Designing a nanobody against a Clostridium DUF1292 protein

A methionine, with its flexible, sulfur-containing side chain, sits on one strand of the target, a DUF1292 domain-containing protein from Clostridium. All structures and outcomes here were computed, so they are plausible estimates and not measurements.

Target sequence: MDFSSLVIMEKDKENGVIKGELGSYSVLEGTNFVKKLYCVDGDVSLFFDTDKDVLEWEFSAIYDLFNVEALTSLGYIVEEFDEEYNPTWVVKFKFDEEHEEMRAVLNEVCSIIDKQMKKVFEDIKGKEEDYK

Starting nanobody sequence: EVQLVESGGGVVQPGGSLRLSCAASGFTVSDAYLYWYRQAAGIERELIASISNGGDTKYVDSVKGRFTISRDNSENTMYLQMNSLRAEDTGLYYCAAYIFGSDLPEILYWGQGTLVTVSS

Here is the predicted structure of the unmutated complex.
């Protein structure tokens, strides 16, 4: 297993220009699903998708069956981002200036994403006719 | 396609020098924050140096004064000049890029790494 790092870049609210790096954090699993990560005014947005192209029926099934409650039950805000080819969500949480606390949040979120993404691909098996 | 390819690693004696290169393709190095990370056996990958799109550099304390990060926009390449090498500098060195102002994912892209061994 390769260790990976996620970088949180701060963006300006008005124009979206990168203001600088807020931190770099070791994350043990799930980073392959992360597609965008930035912070605006202390609010972190982490975008994730399926990390592979899905079929048309899978798109609907995955949005329907992905267990967002695994994240929202812990207090994270999770929203669908229906502007991409593959199912995509945004997880929102507050930036924490304590490095180890922020790293713990990123690891928790990414670990849950990894587990729930694997689960949803199992859960959709046999449901193709339900989503055509 | 984004690619980062490191080179210049090798075996060197303590006190010696090496220069690592990171050749970039699929983006322009001036449109990115660029980074060097290193990973010693059994520990997490650590950030050691960065250079912003505007040329501002940062270093961790353990390499300050010994390592210099730079880039050459005409060659689309980043460098790490490593001087006064110590045994503790042994590890796998990765370049990384955070690319902005495009439709690409806004995350770190990674090279494959180049091995640096400092031994007597």
């Amino acid at each position: 297993m390769d260790f990976s790092s996620l970088v949180i870049m701060e963006k300006d609210k008005e124009n979206g220009v990168i203001k600088g790096e807020l931190g770099s954090y070791s994350v043990l699993e799930g980073t392959n699903f992360v597609k965008k990560l930035y912070c605006v005014d202390g609010d972190v947005s982490l975008f994730f998708d399926t990390d592979k192209d899905v079929l048309e029926w899978e798109f609907s099934a995955i949005y329907d069956l992905f267990n967002v409650e695994a994240l929202t039950s812990l207090g994270y805000i999770v929203e669908e981002f229906d502007e991409e080819y593959n199912p995509t969500w945004v997880v929102k949480f507050k930036f924490d200036e304590e490095h180890e606390e922020m790293r713990a949040v990123l690891n928790e979120v990414c670990s849950i994403i990894d587990k729930q993404m694997k689960k949803v691909f199992e859960d959709i098996k046999g449901k193709e006719e339900d989503y055509k | 396609e984004v690619q980062l390819v490191e080179s210049g690693g090798g075996v060197v004696q303590p006190g010696g020098s090496l220069r690592l290169s990171c050749a970039a393709s699929g983006f322009t190095v001036s449109d990115a924050y660029l980074y060097w990370y290193r990973q010693a056996a059994g520990i997490e990958r650590e950030l050691i140096a960065s250079i912003s799109n505007g040329g501002d550099t940062k270093y961790v304390d353990s390499v300050k004064g010994r390592f210099t990060i730079s880039r050459d926009n005409s060659e689309n390449t980043m460098y790490l000049q490593m001087n006064s090498l110590r045994a503790e500098d042994t590890g796998l060195y990765y370049c990384a890029a955070y690319i902005f102002g495009s439709d690409l994912p806004e995350i770190l892209y990674w090279g494959q790494g180049t091995l640096v061994t400092v031994s007597s």

Numbering runs sequentially along each chain, not by an antibody scheme. Every swap was made in the binder, whose three variable loops are called CDRs. The starting nanobody, which had no reliable placement on the target, served as the first working design.

Trial 1 made Y33→F and Y35→F in CDR1 and Y98→P in CDR3, and the variant was predicted to underperform the working design. The swaps removed two hydroxyls and constrained the CDR3 backbone, but with neither version reliably placed, contacts could not explain the decline.

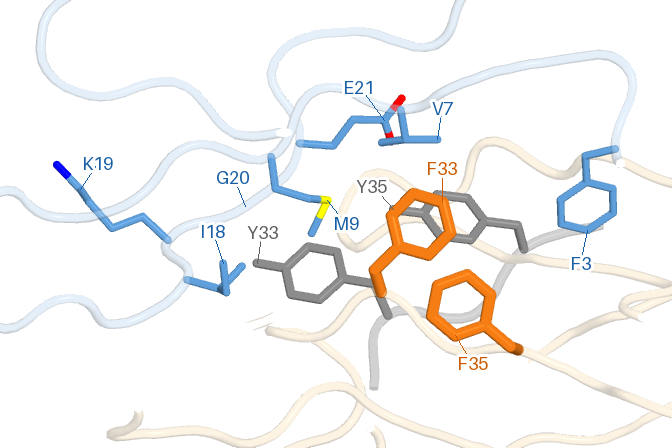
Y33→F and Y35→F near target M9, I18 and E21, with old side chains gray, new ones orange and target residues blue. Dashes in these pictures mark polar contacts in a single prediction; the description keeps to bonds found in a majority of the models.

When trial 2 introduced Y35→V, Y98→F and E106→R, binding was expected to weaken. The last swap reversed a charge in CDR3, although the binder's position stayed too uncertain to identify any partner for it.

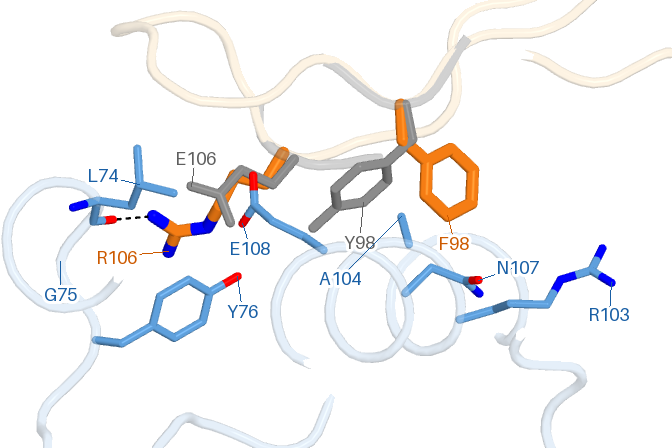
E106→R and Y98→F near target Y76, R103 and E108, with the old binder laid onto the new pose.

In trial 3, D31→T in CDR1 and F100→I in CDR3 seemed to leave predicted affinity about the same. Removing a charge and an aromatic ring did not settle the pose, and the swaps were not kept.

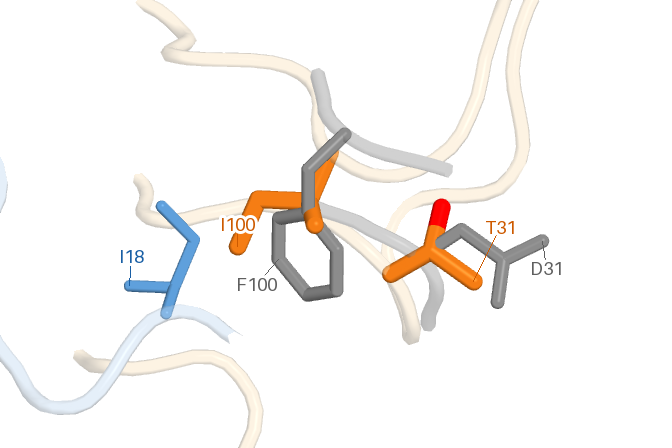
F100→I and D31→T, shown with target I18.

The Y33→L and E106→D variant of trial 4 fell below the working design in modelled binding. Both side chains became smaller, and again there was no dependable interface to interpret.

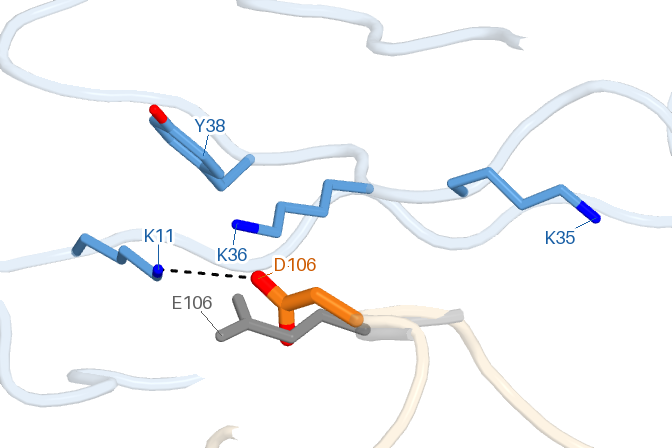
E106→D near target K11, K35, K36 and Y38.

With Y33→Q, Y98→W and I107→W introduced in trial 5, binding was predicted to weaken. Two tryptophans gave CDR3 more aromatic surface without producing a clear placement.

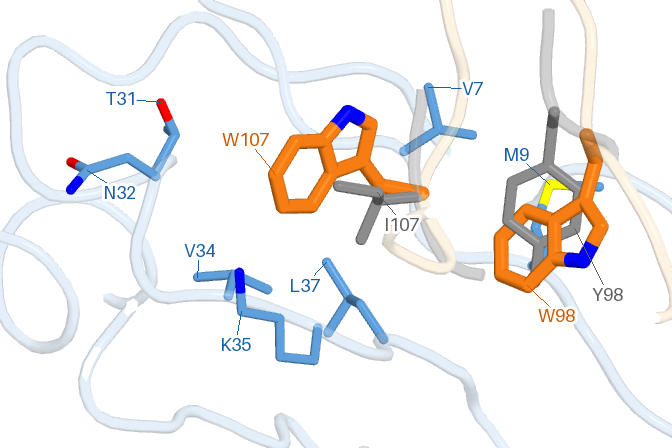
I107→W and Y98→W near target V7, M9, V34 and K35.

In trial 6, Y35→N and I107→W appeared to diminish computed affinity. The pose remained unresolved, and the starting sequence was still the working design.

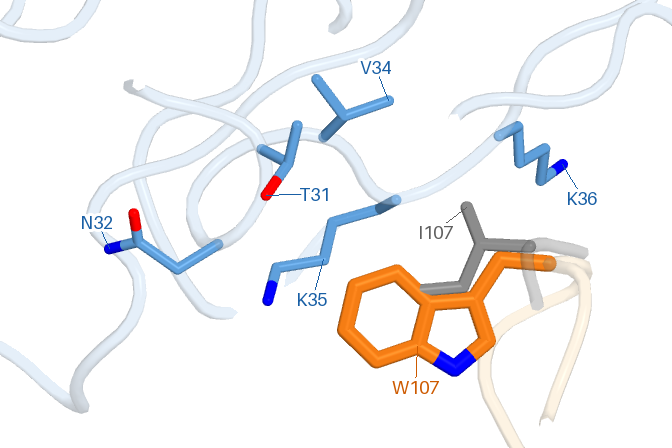
I107→W near target V34, K35 and K36.

Trial 7 combined Y33→L, S52→T in CDR2 and S102→P in CDR3, and the variant was predicted to outperform the working design by a wide margin. The binder now took a definite position, with its L33 against target I18, a natural pairing of hydrophobic side chains. Neither T52 nor P102 touched the target consistently, though proline may have helped by stiffening CDR3. Y33→L had also been part of the unsuccessful trial 4, so it could not take the credit alone. All three swaps entered the working design.

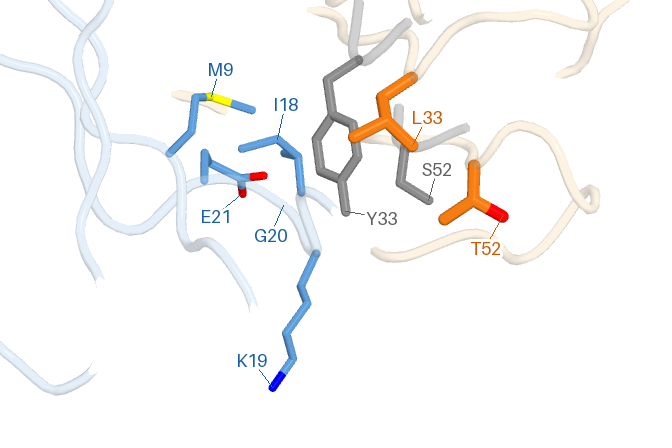
Y33→L and S52→T, shown with target M9, I18 and E21.

When trial 8 introduced F100→V and L108→V, both in CDR3, binding was expected to improve. Binder position 100 had no lasting contact before or after, and V108 rested on target V7 and M9 as the leucine had. The gains lay elsewhere: binder Y37 met target S24, and binder W110 settled against target S5 and hydrogen-bonded to its backbone. The smaller side chains may have let the framework sit closer. Both swaps were carried forward.

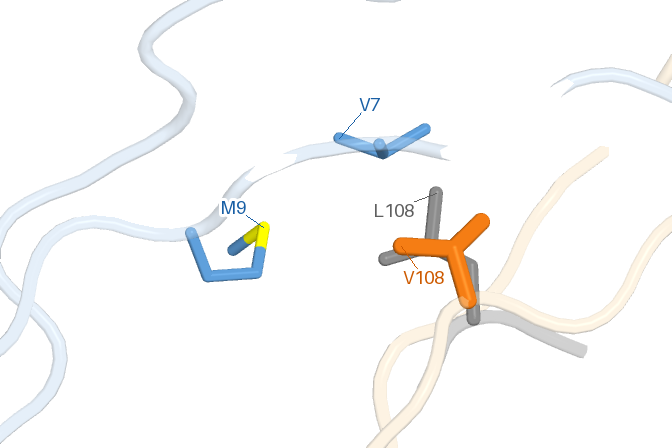
L108→V beside target V7 and M9.

In trial 9, Y98→N and V108→L seemed to diminish predicted affinity sharply. Binder Y98 had lain against target M9 and I18, and a small polar asparagine was probably a poor substitute on that hydrophobic surface. The variant lost its defined pose, though the two swaps' shares could not be separated.

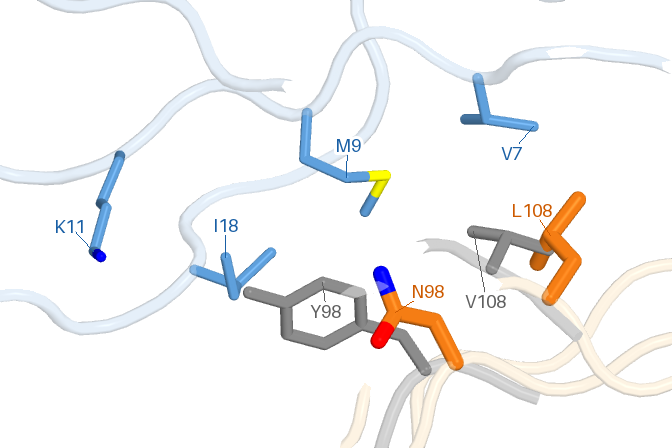
Y98→N and V108→L near target V7, M9, K11 and I18.

The L33→F and V108→K variant of trial 10 trailed far behind the working design in modelled binding. The old residues had covered target I18, V7 and M9, whereas the variant could not be reliably placed. Burying a charged lysine against valine and methionine would be costly, and the larger ring at binder position 33 may have added to the trouble.

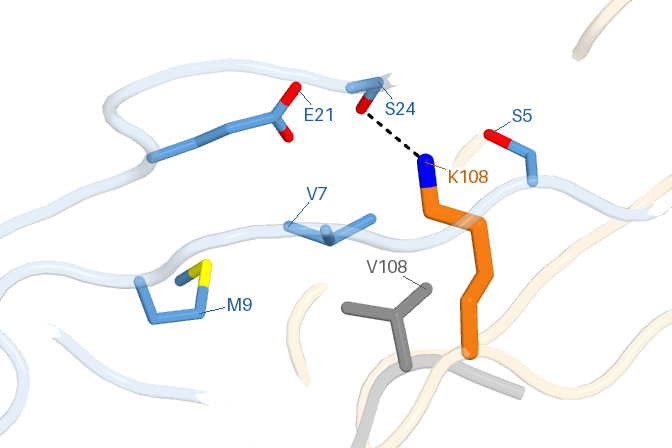
V108→K near target V7, M9 and E21.

Once trial 11 introduced Y35→R and I107→T, binding was predicted to weaken greatly. Binder Y35 had only grazed target M9, while binder I107 had leaned on target V34 and K35. No trustworthy pose survived, perhaps because both replacements were more polar.

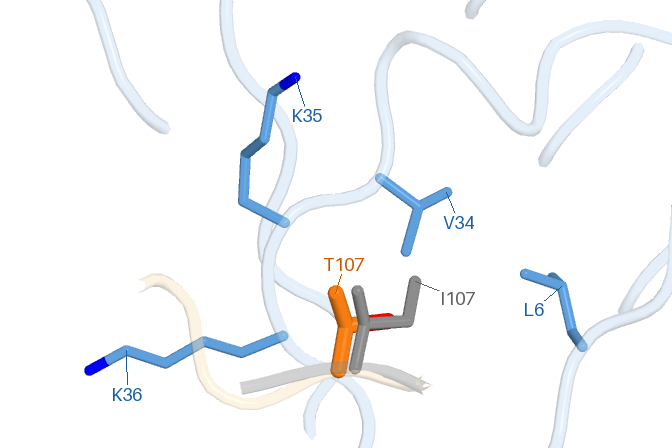
I107→T near target L6, V34, K35 and K36.

In trial 12, Y98→F and V108→L appeared to cut computed affinity steeply. Binder F98 still reached target M9 and I18, but L108 kept only target V7 and let go of M9. Binder E106 lost its salt bridge to target K36 and its backbone hydrogen bond to target L37, and binder I107 left target V34. Two conservative swaps had apparently disturbed neighbouring parts of CDR3, so the working design remained that of trial 8.

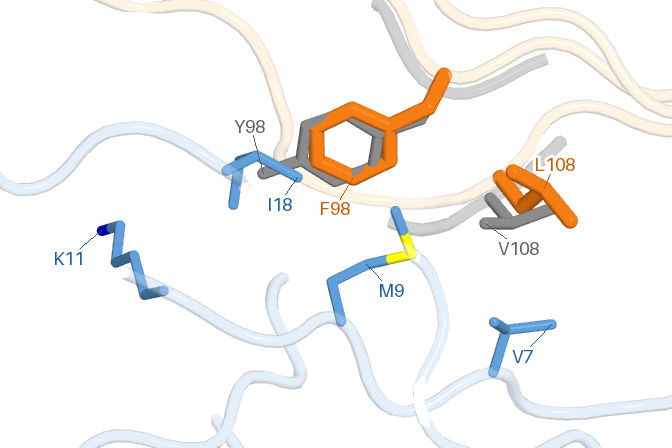
Y98→F and V108→L near target V7, M9, K11 and I18.

Trial 13 paired G54→D in CDR2 with V108→F, and the variant surpassed the working design in predicted binding. Binder position 54 made no regular contact in either form. F108 met the same target V7 and M9, presumably covering them more fully with its ring. Binder Y35 now touched and hydrogen-bonded to target E21, and binder L104 reached target K35. The backbone bond from binder E106 to target L37 and the contact of binder I107 with target V34 disappeared here too, suggesting that neither was essential. Both swaps joined the working design.

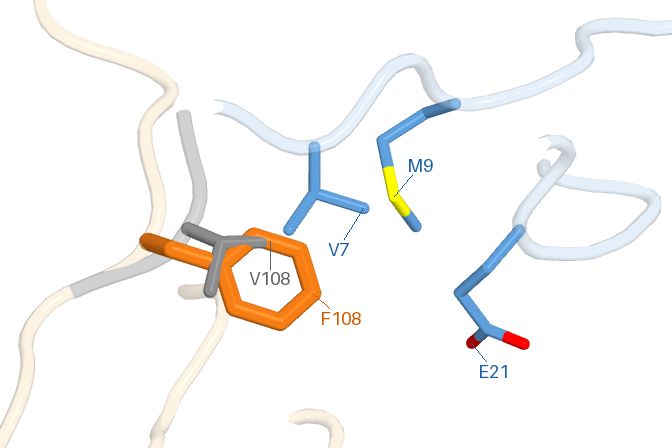
V108→F beside target V7, M9 and E21.

When trial 14 introduced Y35→E, Y98→E and E106→D, binding was expected to weaken drastically. In the old pose, the new glutamates would have faced the target's like-charged E21 and its hydrophobic M9 and I18. Binder E106 had formed salt bridges with target K11 and K36, which a shorter aspartate might struggle to reach. Any of these could explain why the placement became uncertain.

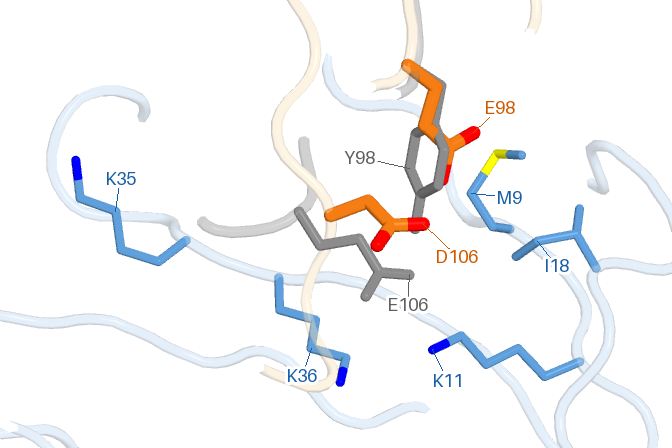
E106→D and Y98→E near target M9, K11, I18 and K36, with the variant laid onto the earlier design's pose.

In trial 15, L33→F and L104→H seemed to lower predicted affinity severely. Binder F33 extended beyond target I18 to K19 and G20, but H104 held none of the leucine's contacts with target K35, K36 and E84. Target K35 also lost its packing with binder P105 and its backbone bond with binder E106, and a hydrogen bond from binder E44 to target S26 broke. Extra contact in CDR1 apparently could not offset a loosened CDR3.

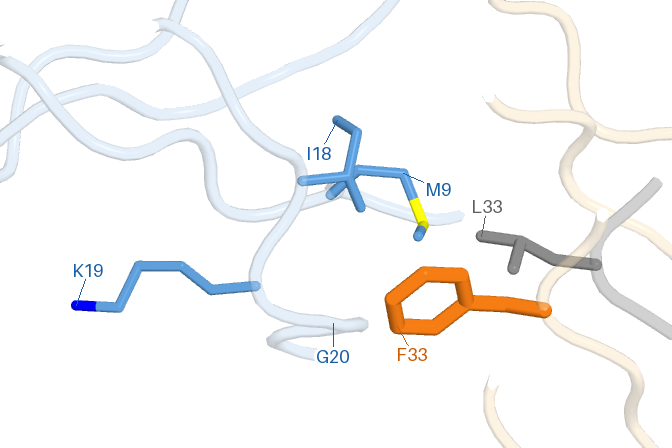
L33→F near target M9, I18, K19 and G20.

The L33→Y and Y98→F variant of trial 16 underperformed the working design in computed binding. Both positions kept their target partners, so local contacts explained little. Farther away, binder E44 came close to target E100, a meeting of negative charges that may have contributed.

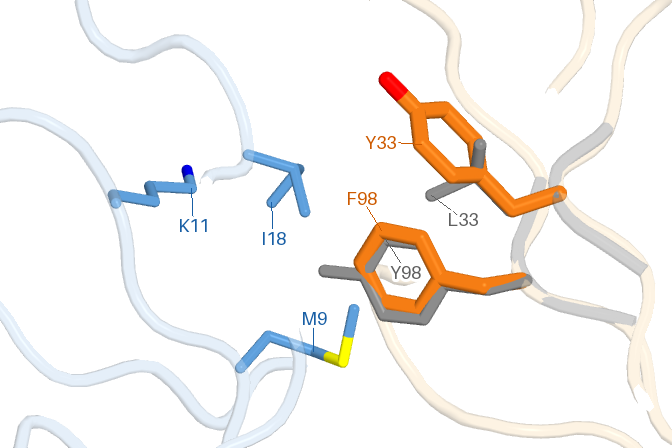
Y98→F and L33→Y near target M9, K11 and I18.

With L33→Y and F108→L introduced in trial 17, binding was predicted to become far weaker. Binder Y33 touched target M9 as well as I18, while L108 retained target V7 but lost M9. The pose shifted, and binder E44 gave up its hydrogen bonds to target H99 and the S26 backbone, along with its packing against target R103. New contacts with target F3, S24 and V34 apparently did not compensate.

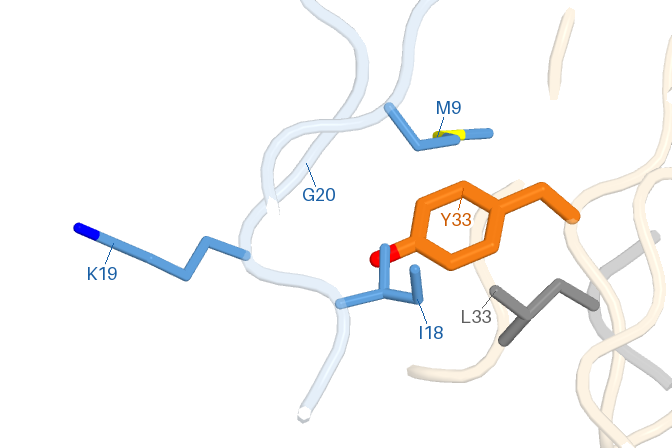
L33→Y near target M9, I18, K19 and G20.

The best design overall was that of trial 13, carrying Y33→L, S52→T, G54→D, F100→V, S102→P and L108→F relative to the start. It had a confidently modelled interface and was predicted to bind far better than the starting nanobody.

Final sequence: EVQLVESGGGVVQPGGSLRLSCAASGFTVSDALLYWYRQAAGIERELIASITNDGDTKYVDSVKGRFTISRDNSENTMYLQMNSLRAEDTGLYYCAAYIVGPDLPEIFYWGQGTLVTVSS

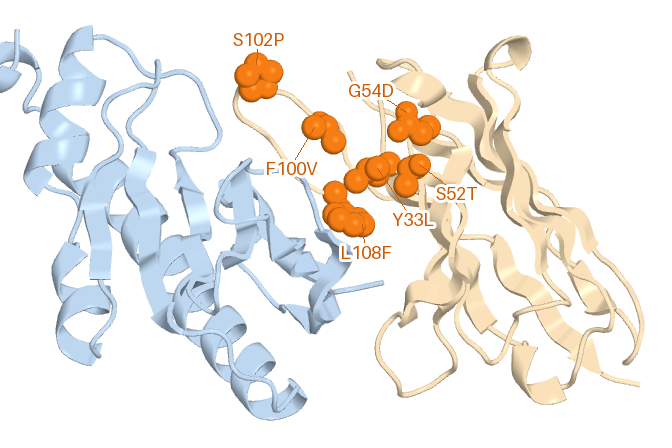
The final complex, with the target pale blue, the binder pale orange and side chains that differ from the start as orange spheres.

The predictions favored a binder that covered the target's hydrophobic V7, M9 and I18 with leucine at 33, tyrosine at 98 and phenylalanine at 108, supported by W110 on target S5 and V7. In CDR3 they favored nonpolar L104, P105 and I107 against target K35, with a glutamate at 106 bridging target K11 and K36. Polar contacts completed the interface: binder Y35 bonded to target E21, the backbone of binder R45 to target S24, and framework E44 to target S26, H99 and R103.

They disfavored variants with charged or small polar residues at binder positions 35, 98 or 107, lysine at 108, histidine at 104, or a return to an aromatic ring at 33 or leucine at 108. Because swaps always came in groups, these preferences remained inferences. The favored pattern was a well-fitted hydrophobic centre that left the surrounding hydrogen bonds and salt bridges within reach.